The surface that the binder covered was mostly helical, with a short stretch of strand along one side. Aromatic and aliphatic side chains filled its middle, and charged ones lay around the rim. It belonged to an archaeal polymerase beta nucleotidyltransferase domain-containing protein, the target of an 83-residue minibinder. All structures and outcomes here were computed, not measured.

Target sequence: MASMIELAEEGMRQVIERIKEIGRARIVFIALYGSVSDDRDTPLSDIDLAVFYAGNKEERFKFRMSVLGRIGDKFDIQTFQDLPLYIQKEVITHGELLYYREYDVVFNIYINVIKNFDDFTQHLKLYYSYSGGDSIVE

Starting binder sequence: MSKFLRRLARNAEDLARARAREFVSRNGGRGYPPPGLRFYLLAKAVLREADEEGFTEEEKLEILREVFRRFLEARARERRARQ

The binder's second helix laid F39 and Y40 against the target around I114, while its third brought L64, R65 and F68 to target F107. Each step edited the incumbent, the best binder so far, and was compared with it.

Step 1 introduced K44D, R65T and R79E. Predicted binding after these edits was far weaker. In the third helix, binder R65 had hydrogen-bonded to target Y103, lain against F107 and paired with D104, while binder R79 had paired with target E96. Binder K44, in the second helix, had grazed target D118. Removing these positive charges near acidic partners may have been costly, but the variant could not be placed reliably, and no single edit could be blamed.

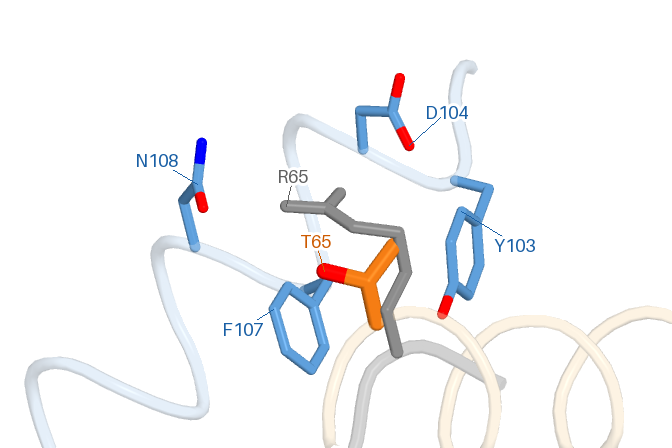
R65T near target Y103, D104 and F107, with the old side chain gray, the new one orange and target residues blue. These views use one predicted model apiece and draw its polar contacts as dashes; only those that persist from model to model count as bonds in the text.

Step 2 tried L64Y. Modelled affinity following this edit fell sharply. The leucine had nestled against target F107 and I111, and with tyrosine no dependable complex emerged. A bulky ring with a polar tip probably did not fit this hydrophobic spot.

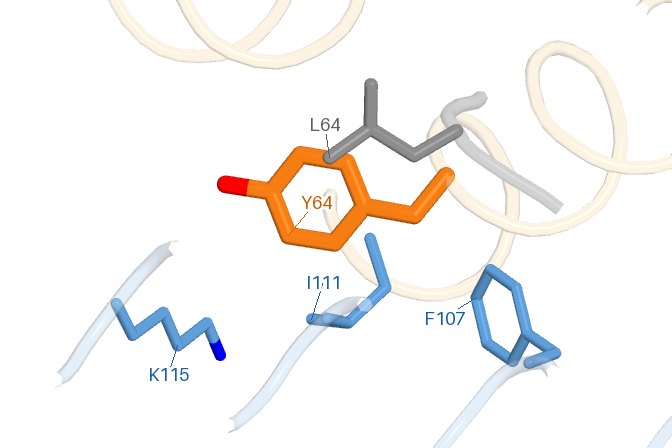
L64Y with target F107, I111 and K115.

Step 3 combined G36S, R69E and R82K. With these edits, the complex was expected to be much less stable. Binder G36, in the second helix, had skimmed target I92 and T93, where a side chain might crowd the backbone. In the third helix, R69 had hydrogen-bonded to target Y103 and R82 had paired with target E96. The variant's placement was too uncertain to separate the effects.

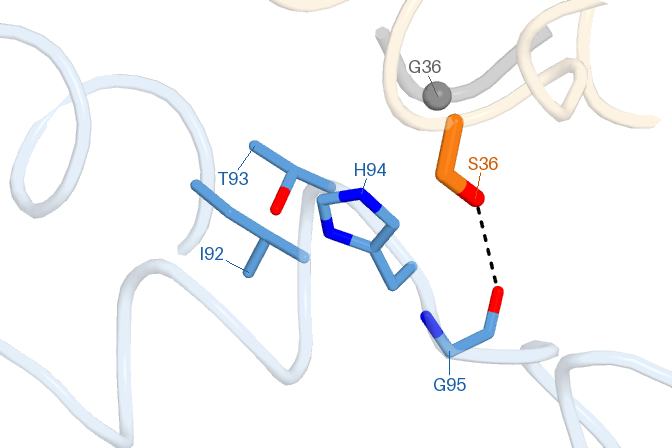
G36S beside target I92, T93 and H94.

Step 4 brought R48E, L61D and E66V. Predicted affinity worsened greatly. Binder R48, in the second helix, had formed a salt bridge with target D118, and the glutamate found no partner. In the third helix, binder position 61 traded target I111 for F107, while position 66 stayed clear of the target. Charge reversal near D118 was a plausible cause, though it was not isolated.

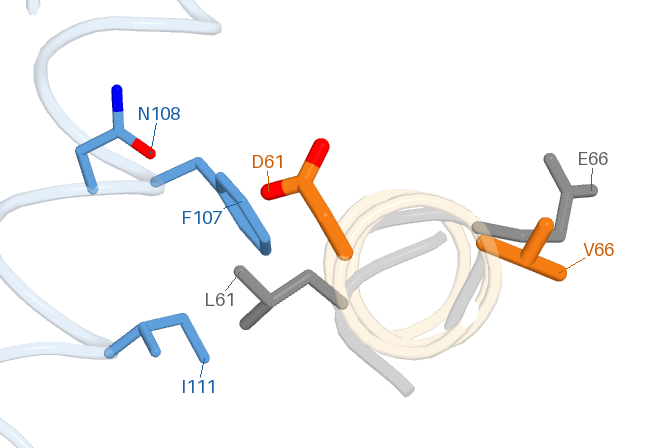
L61D and E66V with target F107, N108 and I111.

Step 5 paired L72I with R79E. This variant was predicted to bind about as well as the incumbent, which stayed. Isoleucine kept the leucine's contacts with target Y100 and Y103, while the glutamate gave up the salt bridge to target E96. That bridge seemed dispensable, perhaps because binder R75 and R82 also served E96.

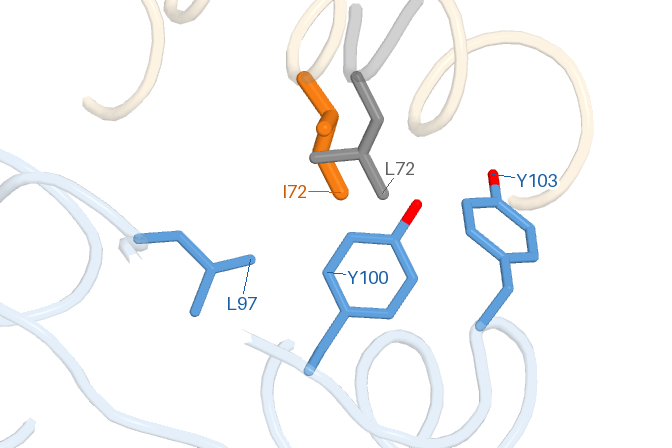
L72I among target L97, Y100 and Y103.

Step 6 made R69D and R75T. Computed binding after these edits was stronger, and both were carried forward. The aspartate still lay against target Y103 and hydrogen-bonded to it. The threonine gave up the bridge to target E96 and only brushed L97. Meanwhile binder F39 reached target Y110, and binder F71 met both L97 and Y110, although contacts from binder A43 and L61 were lost. The shorter side chains may have let these rings settle in, but neither edit could take the credit alone.

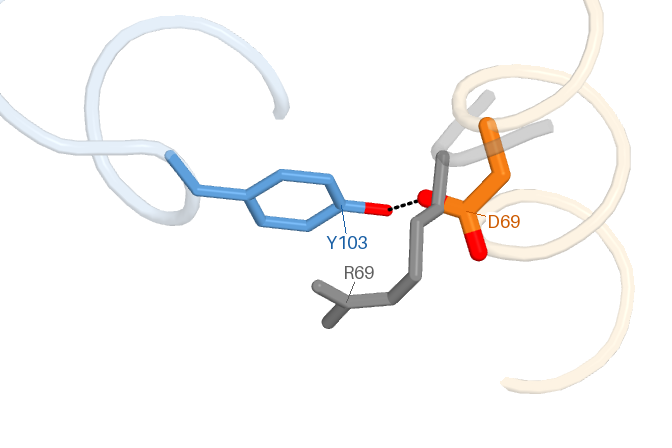
R69D beside target Y103.

Step 7 tested F71G. Affinity following this edit was predicted to drop steeply. Glycine lost the ring's contacts with target L97 and Y110, and small gains elsewhere did not compensate. It probably left hydrophobic surface uncovered and may also have loosened the third helix.

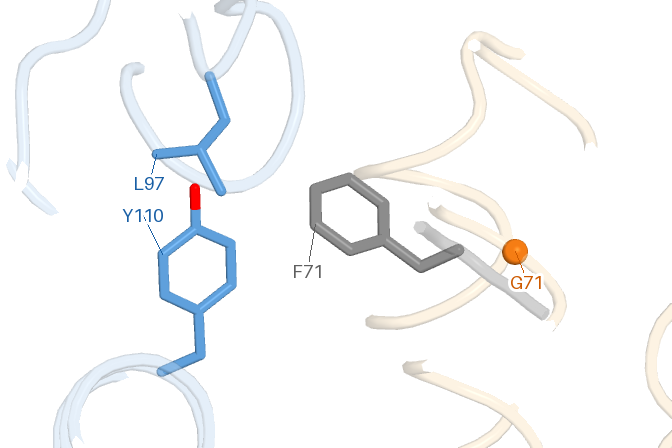
F71G with target L97 and Y110.

Step 8 combined P34T, D69N and F71Y. Given these edits, the modelled complex was less stable. The asparagine and tyrosine kept their predecessors' contacts. In the loop before the second helix, threonine exchanged the proline's contact with target H94 for a hydrogen bond to the backbone of T93, and binder L37 lost its close fit against both. A disturbed loop was one possible explanation.

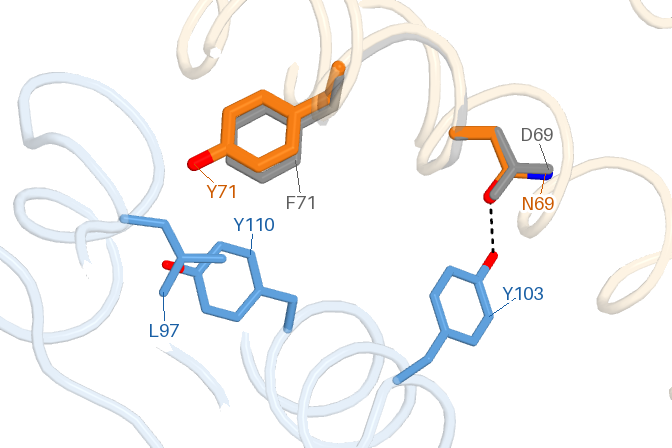
F71Y and D69N with target L97, Y103 and Y110.

Step 9 tried L64I. Computed affinity worsened. Isoleucine still touched target F107 and I111, but I111 lost binder F39 and gained binder L61. Branching next to the backbone likely altered the local fit. Together with the tyrosine result, this suggested that shape mattered here as well as hydrophobicity.

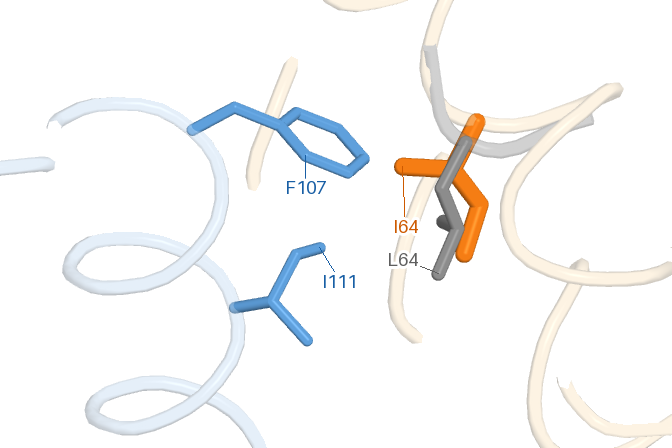
L64I against target F107 and I111.

Step 10 made L61D alone. This variant was a better predicted binder and became the incumbent. The leucine had leaned on target F107, whereas the aspartate hardly reached it, and binder E57 lost its salt bridge with target K115. These contacts did not explain the gain. The result did suggest that the other edits had caused the drop in step 4, although the background had since changed.

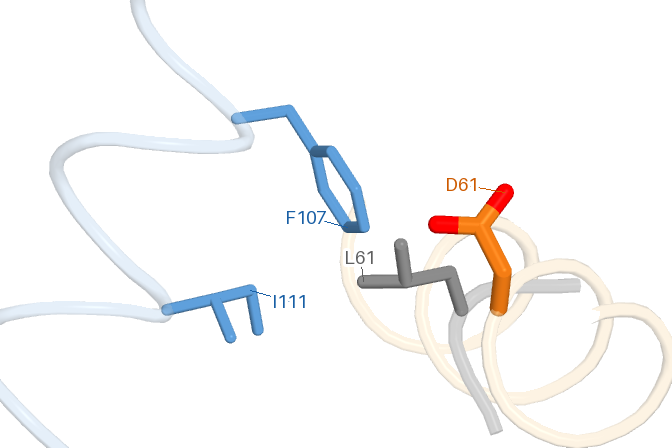
L61D near target F107 and I111.

Step 11 introduced R65F, F68Y and L72F along the third helix. Binding after these edits was predicted to be far weaker. Binder position 65 lost its hydrogen bond to target Y103 and its salt bridge to D104. Position 68 let go of target V106 and Y110, and position 72 of target Y100. The binder shifted, also breaking the bridge from its R48 to target D118. The added rings and hydroxyl together probably overfilled a closely fitted face.

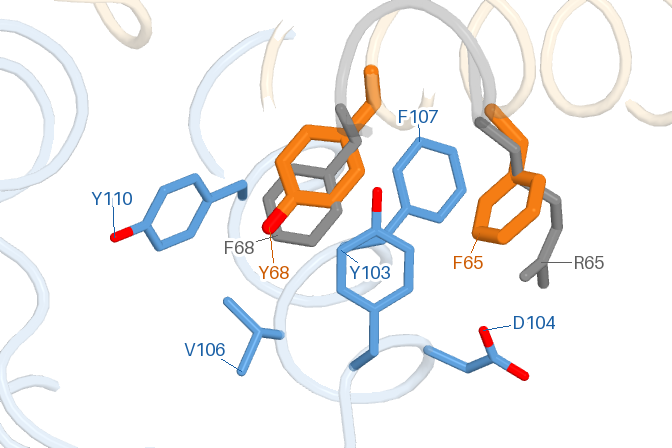
F68Y and R65F with target Y103, D104, V106, F107 and Y110.

Step 12 paired R48H with E66A. Modelled affinity following these edits decreased. Histidine, shorter and mostly neutral, lost the salt bridge to target D118, while binder position 66 remained out of contact. As in step 4, the lost bridge was the likelier cause, but both steps had also replaced binder E66.

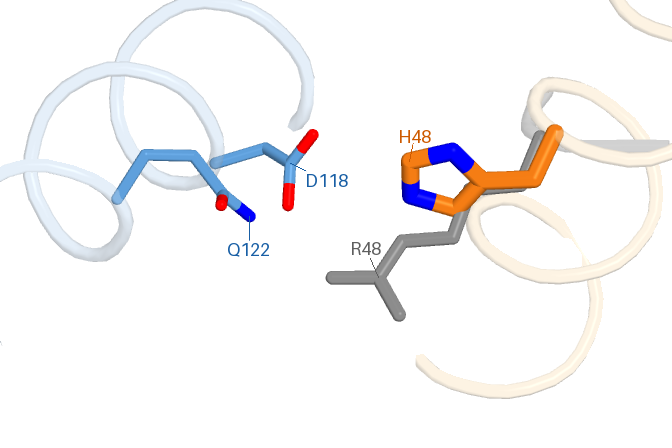
R48H near target D118 and Q122.

Step 13 made L5M, A20N and K44R. With these edits, the complex was expected to be more stable, and all were kept. Binder positions 5 and 20, in the first helix, had no lasting contact with the target before or after. The arginine rested against target D118, as the lysine had. Its broader charged group may have suited that acidic rim, but the contacts offered no clear explanation.

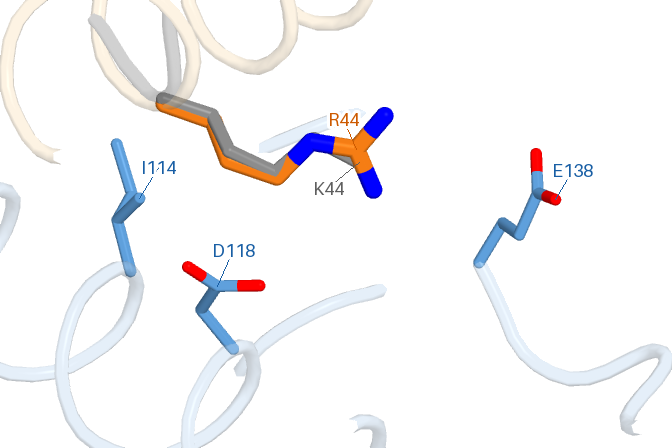
K44R with target I114, D118 and E138.

Step 14 combined R19Q, Y40F and F71Y. Predicted affinity was roughly maintained, and the incumbent stayed. At binder position 19, in the first helix, a salt bridge to target E138 became a hydrogen bond. Binder F40 kept the tyrosine's contacts with target K89, T93, I114 and F117, and binder Y71 still covered target L97 and Y110. The rings seemed to matter more than the hydroxyls, making F71Y an unlikely culprit in step 8.

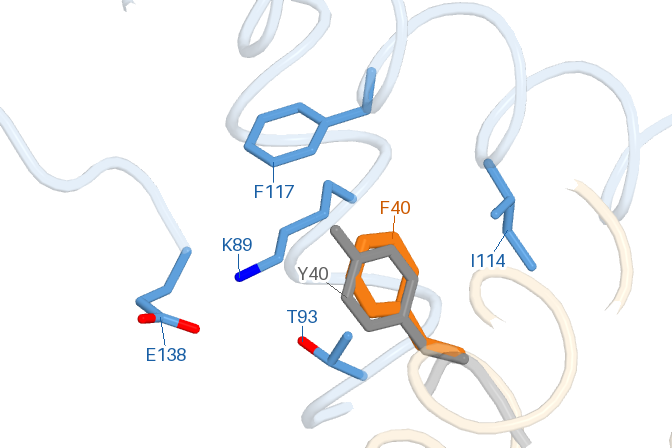
Y40F among target K89, T93, I114 and F117.

Step 15 tried P34H and L47V. This variant was a worse predicted binder than the incumbent. The histidine gained hydrogen bonds to the target backbone from T93 to G95, but the shorter valine, in the second helix, lost target I114 and kept only K115. Either that gap or the loss of proline's rigidity could have been responsible. As in step 8, new hydrogen bonds from the loop did not ensure a gain.

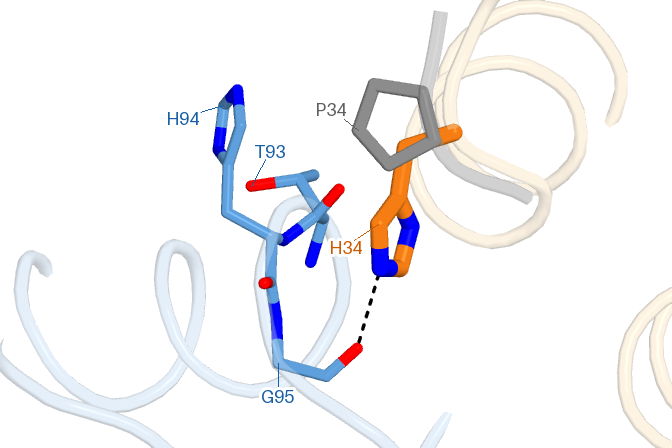
P34H beside target T93, H94 and G95.

Step 16 introduced F68K and D69R. Computed binding after these edits was far weaker. Binder F68 had sat among target Y103, V106, F107 and Y110, with binder D69 bonded to Y103, and the variant had no trustworthy placement. Since the starting design had tolerated R69, putting a charged lysine into the hydrophobic centre was the likelier cause.

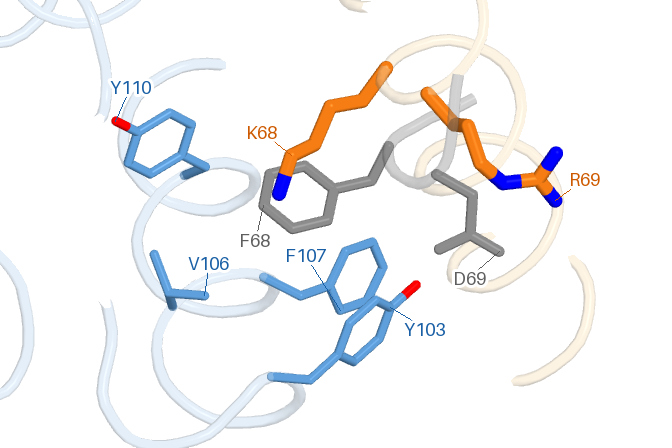
F68K and D69R, laid onto the incumbent's pose, with target Y103, V106, F107 and Y110.

Step 17 made F4A, L37A and R44K. Predicted affinity following these edits decreased greatly. In the second helix, binder A37 kept the backbone hydrogen bond to target T93 but lost the side-chain contact, and binder F39 slipped off target I92. The lysine only grazed target D118 and its surroundings. Binder F4 had not touched the target, though it may have supported the fold. The loss could not be assigned to one edit.

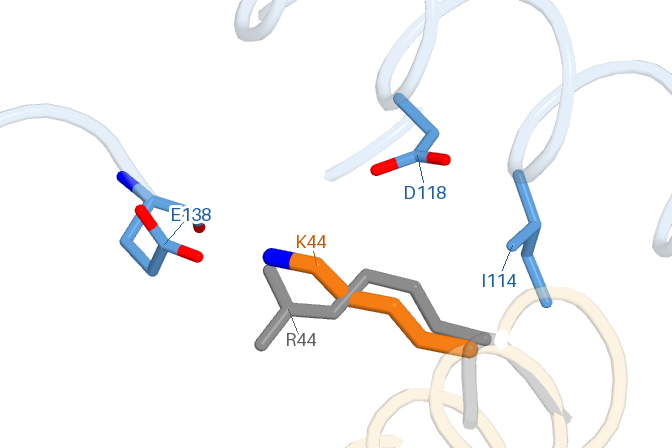
R44K with target I114, D118 and E138.

The best design overall came from step 13 and carried L5M, A20N, K44R, L61D, R69D and R75T. It was predicted to bind far better than the start, with a confidently modelled interface.

Final binder sequence: MSKFMRRLARNAEDLARARNREFVSRNGGRGYPPPGLRFYLLARAVLREADEEGFTEEEKDEILREVFDRFLEATARERRARQ

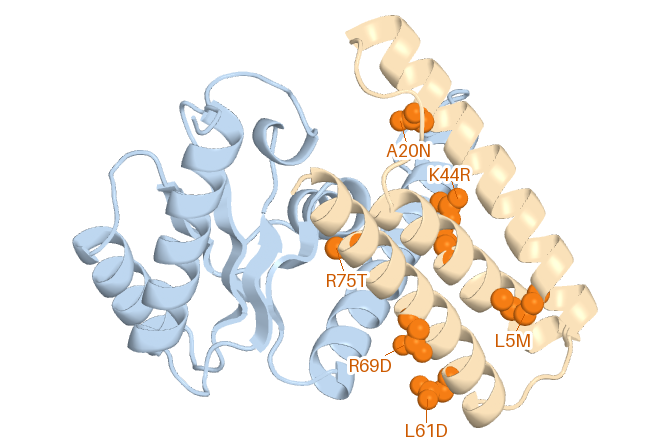
The final complex, with the target pale blue, the binder pale orange and side chains that differ from the start shown as orange spheres.

The predictions favored a closely fitted hydrophobic centre. The clearest evidence was for leucine at binder position 64, against target F107 and I111, and an aromatic ring at 71, over target L97 and Y110. Binder F39 and F68 filled the same patch, with either tyrosine or phenylalanine at 40 near target I114 and F117, and leucine or isoleucine at 72 near target Y100 and Y103. Binder P34, L37 and L47 appeared worth keeping, though they were only changed alongside other residues.

Around the rim, the favored designs had arginines at binder positions 44 and 48 by target D118, and at 65 by target D104. They had aspartate at 61 and, as a pair, aspartate at 69 and threonine at 75. Individual salt bridges to target E96 and E138 seemed negotiable. The predictions argued against reshaping binder L64, stripping the ring from position 71, putting charge or extra bulk into the centre, and removing the positive charges that faced target D104 and D118.